A minibinder against a Trm112 family protein

The binder covered a largely hydrophobic surface on a Trm112 family protein from a Verrucomicrobiota bacterium, formed by a helix near the start of the chain, the loop after it, and a later stretch rich in leucine, valine and proline. Structures and outcomes alike were computed, so every effect on binding described here was a prediction and never a measurement.

Target sequence: MEETLLELLCAPLSHAALRMASSTELRQINSRIQQRLIRNRDGSILDIELDGSLLCESEKTCYPIRDGLPVLVPGEAFDWPLTS

Starting binder, 93 residues: SFRQIRAIVRALERLVRIIEKGSTSKLARTAAKVLRFVARELKRVLRERDRDRRRIERLIYIAASVAHRYFGSVGRPDLAREFERIANAFLNN

Folding the sequences together gives this model.
Amino acid sequence: MEETLLELLCAPLSHAALRMASSTELRQINSRIQQRLIRNRDGSILDIELDGSLLCESEKTCYPIRDGLPVLVPGEAFDWPLTS
Amino acid sequence: SFRQIRAIVRALERLVRIIEKGSTSKLARTAAKVLRFVARELKRVLRERDRDRRRIERLIYIAASVAHRYFGSVGRPDLAREFERIANAFLNN
């Protein structure tokens, strides 16, 4: 993802800054997806690994990247890091 | 509704014109490129009567993010708020 585009993205409701999840963070996220441990805000359990993710530090949430497209939909966000 | 999507397209095209008249910076060019891409995709949605709400929402939220950040950065948060109002007529329906 281009740095200029990333600079223009923000969380959909809070407008807080986003950053790209690191490769280590993405591997951790995808491990938990494989274990069916991630539920999005719509209530769906994620079962398909992500190509990338945008992390909102202030919200403690992630937004998926699918097919190269940031999914900035509030209902598709999920908590990260997991607290329980 | 397609009526709400048409209103969003018109708003996006207006925002693109404002960006292009106001700046040639890399940030402005990227913002205009993204908003123009979303407008084209929403025009396709209208033309093909595509009812995939999730895909439409994804496009609208990208545009809202770009408008918020860009117009906030150039001292025109009023333009971002107006777009968000128009977008929310669809998103909250």

Binder helix 3 ran across this surface, from target V71 and P74 to target L8, C10 and H15. Helix 2 also leaned on target L8, and helix 4 reached target H15. Each mutant was made by editing the running best, initially the starting binder, and was compared with it.

With K26R, V66N and R69K, predicted binding weakened greatly. In helix 3, binder V66 had rested on target L8, and binder R69 on target L8 and C10, while K26 in helix 2 only grazed target T4. The mutant could not be placed reliably. A polar asparagine may have suited the leucine poorly, but the edits were not separated.

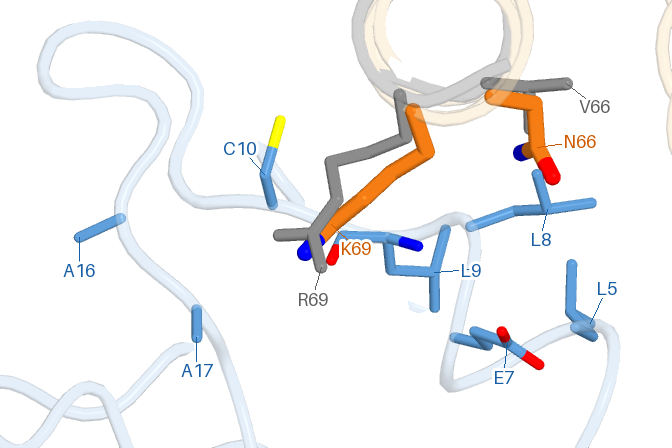
R69K and V66N, laid onto the earlier pose near target L8, L9 and C10, with old side chains gray, new ones orange and target residues blue. Only one of the repeated predictions is pictured each time, with dashes for its possible hydrogen bonds; the description keeps to bonds found in a majority of the models.

For L27K with R58Y, predicted binding went up sharply. Lysine in helix 2 kept the leucine's contact with target L8, presumably through its hydrocarbon stem. In helix 3, the tyrosine covered target V73 as well as V71, which the arginine had touched. Binder V66 gained a backbone hydrogen bond to target L8 as S65 lost one, and binder Y70 also met that leucine. Neither edit could be credited alone, and both were carried forward.

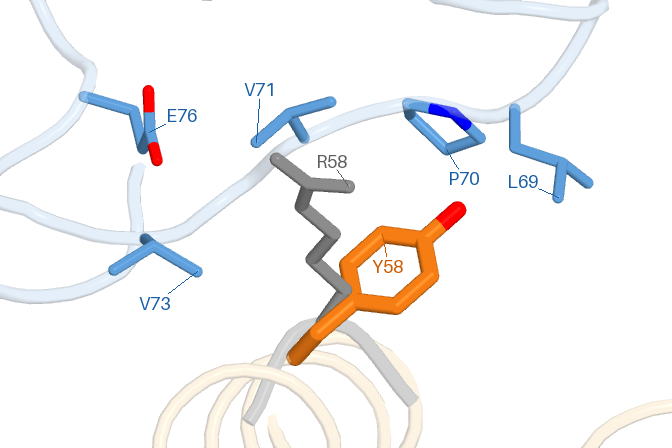
R58Y beside target V71, V73 and E76.

The S65D variant was predicted to bind far less tightly than the running best. Binder S65, in helix 3, had lain against target L9 and hydrogen bonded to the backbone of target C10. With aspartate, no dependable pose emerged. This snug site probably could not accommodate a larger, charged group.

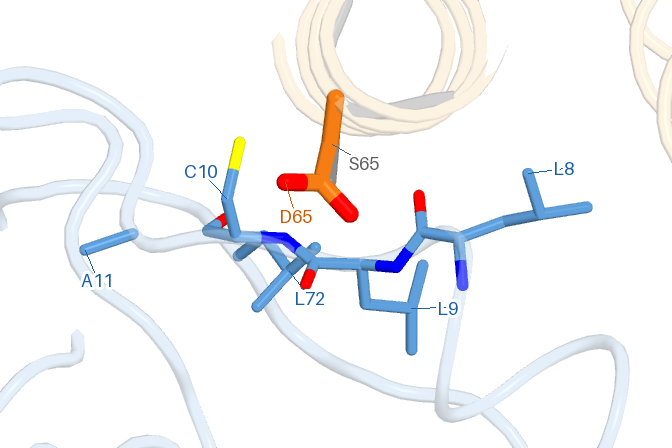
S65D, laid onto the earlier pose near target L9 and C10.

After I62Y, the modelled affinity was higher. The isoleucine in helix 3 had only brushed target P70, whereas the tyrosine lay against target L9, L69 and P70. Filling this hydrophobic patch apparently outweighed losses elsewhere, including the salt bridge from binder R54 to target D42 and the backbone bond from binder V66. This mutant became the running best.

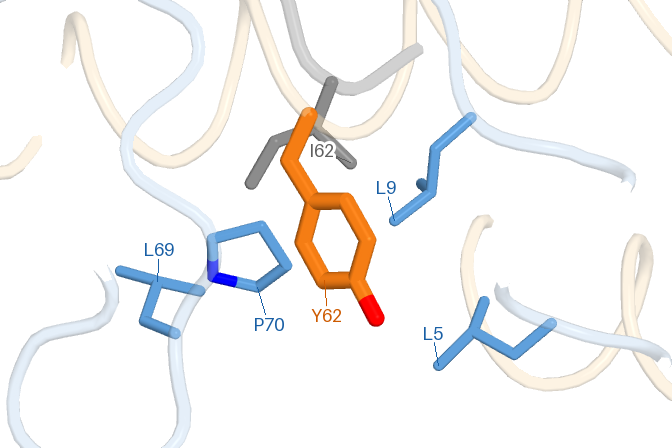
I62Y among target L5, L9, L69 and P70.

When the binder carried R55I and Y62N, both in helix 3, its expected affinity fell steeply. The pose shifted: binder residue 55 went from the edge of target L69 to target H15, and N62 met target L72 instead of the tyrosine's patch. Binder Y58 also lost target V73 and E76. Removing the ring was a plausible cause, though this pair could not establish it.

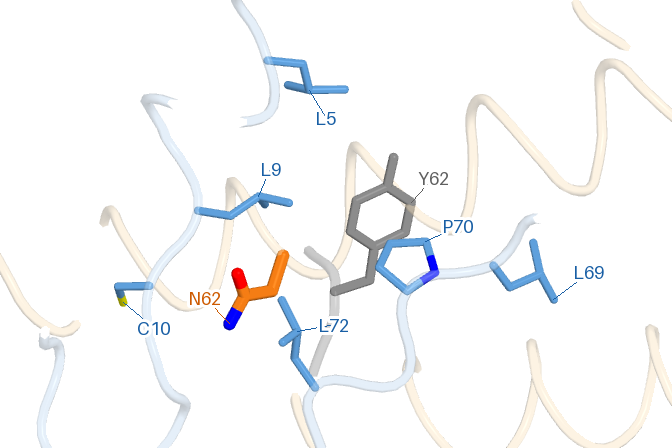
Y62N near target L9, L69, P70 and L72.

With Y62F, V66A and E84N, computed binding weakened. Phenylalanine kept the tyrosine's partners and added target L5. Alanine, however, scarcely reached target L8, which the valine had covered, and residue 84 in helix 4 lost its faint contact with target H15. Thinner cover over the leucine may have mattered, but no edit was isolated.

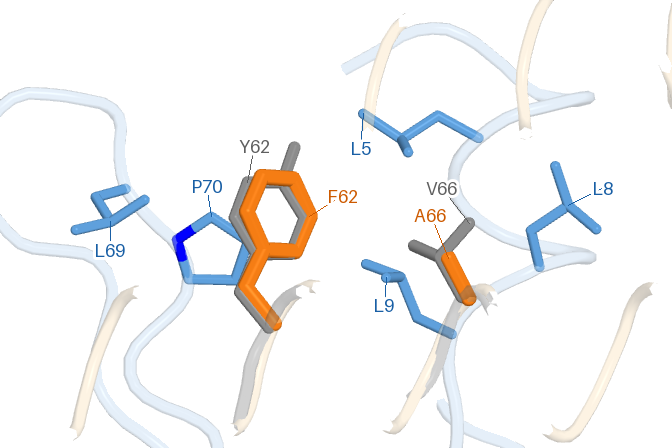
Y62F and V66A near target L5, L8, L9, L69 and P70.

For Y58R, Y61V and R69F, predicted binding dropped a long way, leaving no trustworthy pose. All lay in helix 3. Binder Y58 had spanned target L69, V71, V73 and E76, and binder Y61 had covered target P12, L72, V73 and P74. Binder R69 had hydrogen bonded to the backbone of target E7 and L9. Valine lacks the ring's reach and phenylalanine cannot donate such bonds, so several losses may have combined.

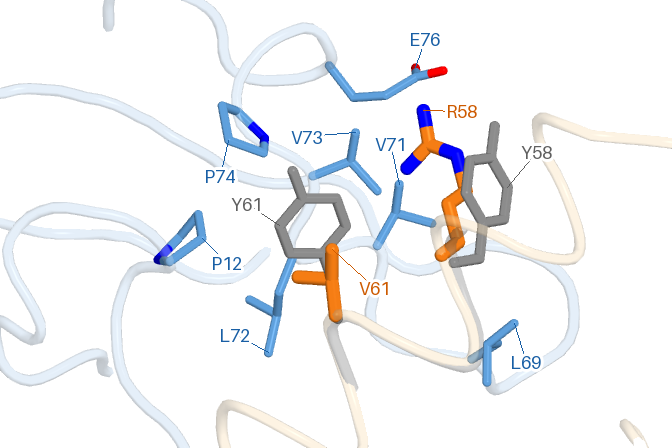
Y58R and Y61V, laid onto the earlier pose near target P12, V71, V73 and E76.

The variant with H68N and R69I was expected to bind much less tightly. In helix 3, binder H68 had rested on target C10 and H15, next to the backbone bonds made by R69. The mutant adopted a different pose, with N68 making no lasting contact and I69 meeting target L69. Together, the original pair probably helped hold the helix in position.

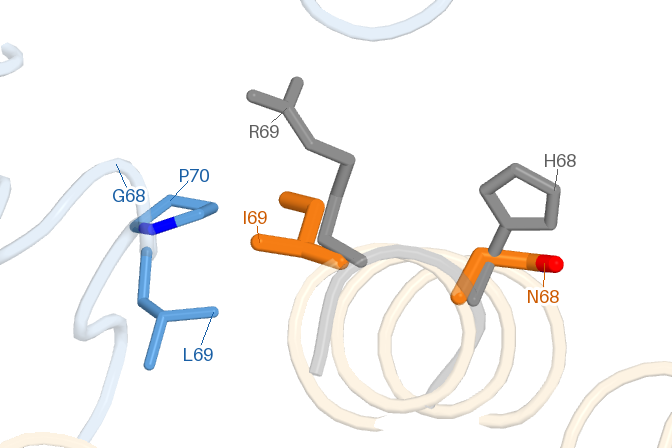
R69I and H68N near target G68, L69 and P70, with the old binder laid onto the new pose.

After F37M and Y61F, the predicted affinity was about the same. Binder residue 37, in helix 2, only skimmed target L69 in either form. F61 retained the tyrosine's contacts with target P12, L72, V73 and P74, suggesting that the ring mattered more than the hydroxyl. Binder K26 gained a salt bridge to target E2, but the mutant was not kept.

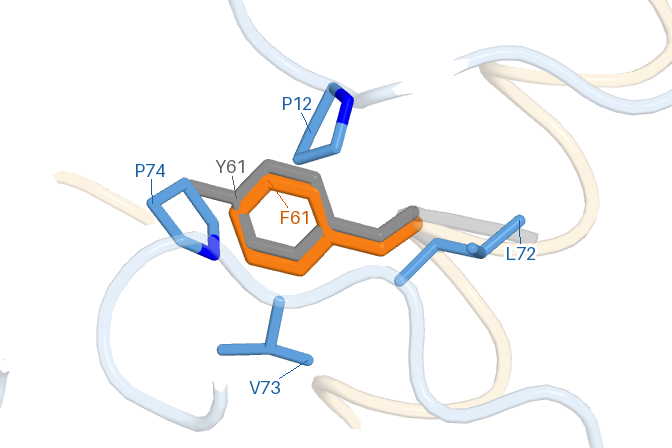
Y61F against target P12, L72, V73 and P74.

When the binder carried V34P, Y58F and E84P, its modelled affinity fell heavily, and no credible pose remained. Binder V34 and E84 had been marginal neighbours of target L5 and H15. Phenylalanine gave up the hydroxyl that could hydrogen bond to target E76, but prolines in helices 2 and 4 may have done more harm by disrupting the fold.

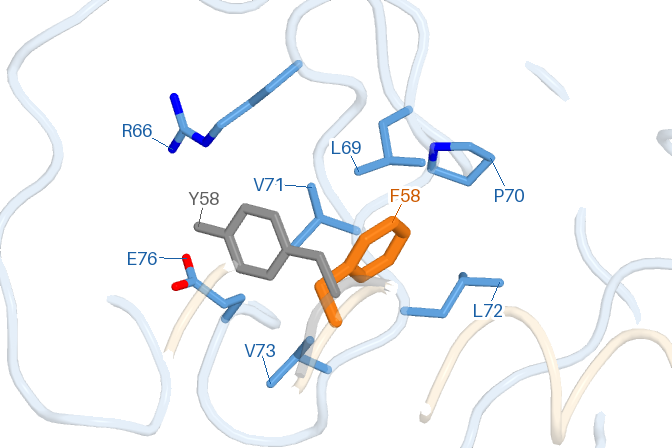
Y58F, laid onto the earlier pose near target L69, V71, V73 and E76.

With L79I, predicted binding held steady. Neither side chain at this helix 4 position made lasting contact with the target, and the running best was unchanged.

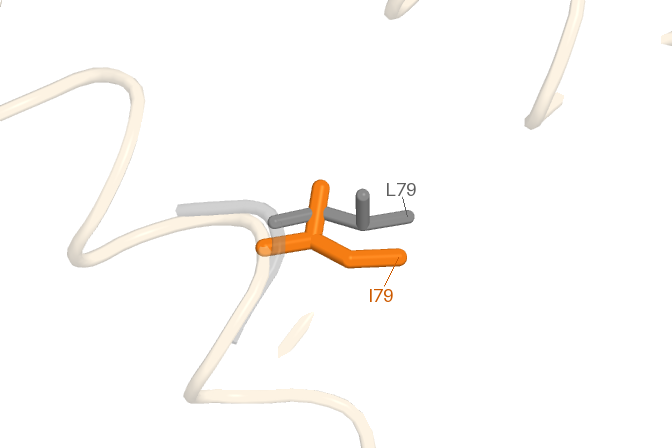
L79I, with no target residue close enough to be drawn.

For V45I, Y58R and L79I together, computed binding went up. Binder residues 45, in helix 2, and 79 stayed off the interface. The restored R58 kept the tyrosine's contacts with target L69, V71 and V73 and formed a salt bridge with target E76, despite lying near the positive target R66. Binder R54 lost its own bridge to that glutamate. The arginine's long stem and charged tip plausibly suited this mixed surface, but its share of the gain was not isolated. All three edits were carried forward.

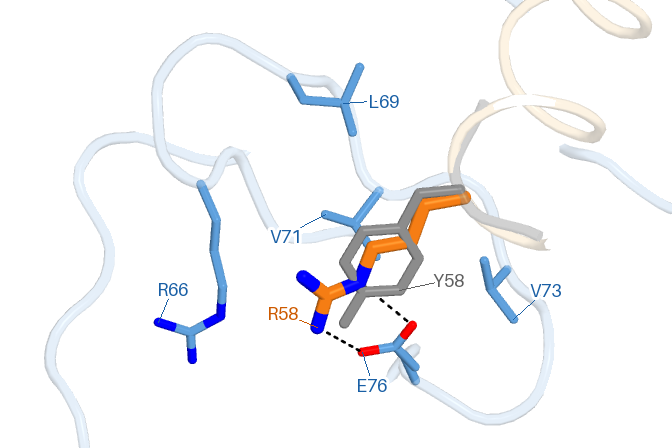
Y58R among target R66, L69, V71, V73 and E76.

The R58T variant was predicted to bind about as tightly as the running best. Threonine kept target L69 and V71, lost V73 and E76, and removed the like charge near target R66. Binder R54 took over target V73 and bridged to target D42 and E76, which may have compensated. The edit was not adopted.

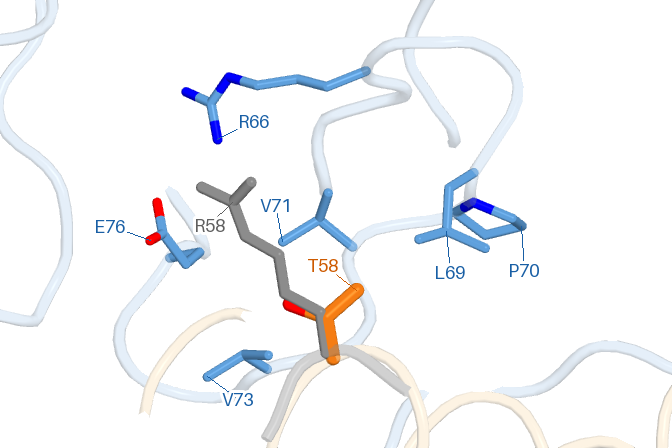
R58T near target R66, L69, V71 and E76.

After A31G, the expected affinity was essentially unchanged. This helix 2 position lay at the fringe of target L8 before and after, so the methyl group seemed to add little. Alanine stayed.

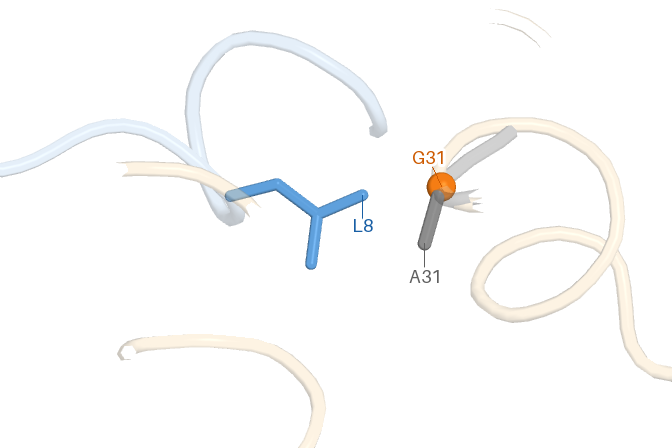
A31G beside target L8.

When the binder carried T30A, its predicted affinity held level. The threonine in helix 2 had sat against target T4, L5 and L8, whereas alanine only brushed T4 and L8. Those contacts appeared dispensable, though the running best kept its threonine.

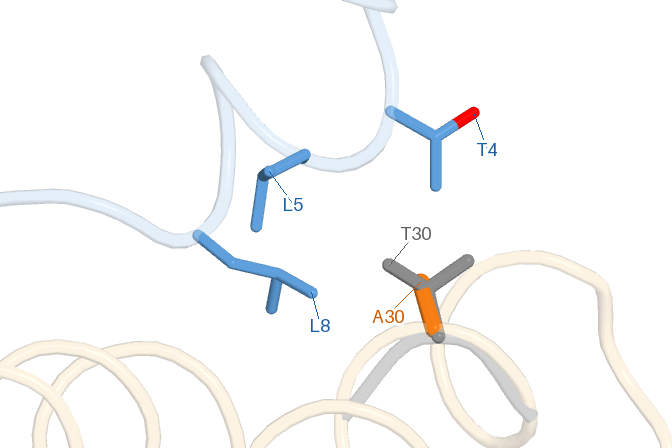
T30A near target T4, L5 and L8.

With R58H and L59A, modelled binding weakened greatly. Histidine kept target V71 and V73 but lost L69 and the salt bridge to E76, which binder R54 picked up. Next door in helix 3, alanine gave up the leucine's light touch on target L69. Uncovering that residue may have hurt, since threonine at 58 had kept the contact, but the edits were not separated.

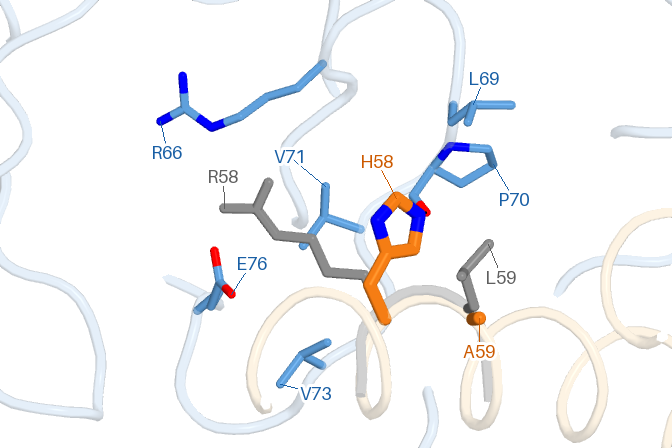
R58H and L59A near target L69, V71, V73 and E76.

For Y62N alone, predicted binding went down sharply. Asparagine hydrogen bonded to the backbone of target P70 but no longer covered the patch at target L9, L69 and P70. The pose shifted, binder R58 left target L69, and binder H68 lost its hydrogen bond to target H15. A small polar group was apparently no substitute for the ring.

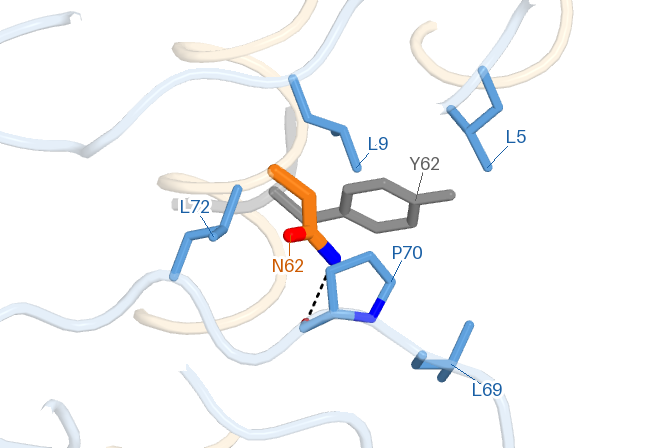
Y62N near target L9, L69 and P70.

The overall best was the mutant that added V45I, Y58R and L79I. It differed from the start by L27K, V45I, I62Y and L79I, with residue 58 back to arginine. It was predicted to bind far better than the start, with a confidently modelled interface.

Final binder: SFRQIRAIVRALERLVRIIEKGSTSKKARTAAKVLRFVARELKRILRERDRDRRRIERLIYYAASVAHRYFGSVGRPDIAREFERIANAFLNN

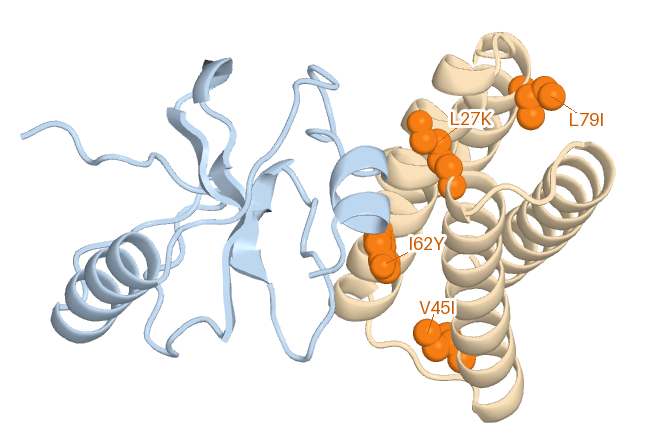
The whole final complex, with the target pale blue, the binder pale orange and side chains that differ from the start as orange spheres.

The predictions favored an interface carried by binder helix 3. Its best supported features were a large aromatic at 62, over target L9, L69 and P70, and serine rather than aspartate at 65, beside the backbone of target C10. Combined edits also pointed to tyrosine or phenylalanine at 61, valine at 66 against target L8, and histidine at 68 with arginine at 69 around target C10. Position 58 accepted arginine, tyrosine or threonine, each able to reach target L69 and V71, while positions 30, 31 and 79 tolerated the modest changes tried. The predictions argued against a small polar residue at 62, a negative charge at 65 and, less directly, prolines within the helices.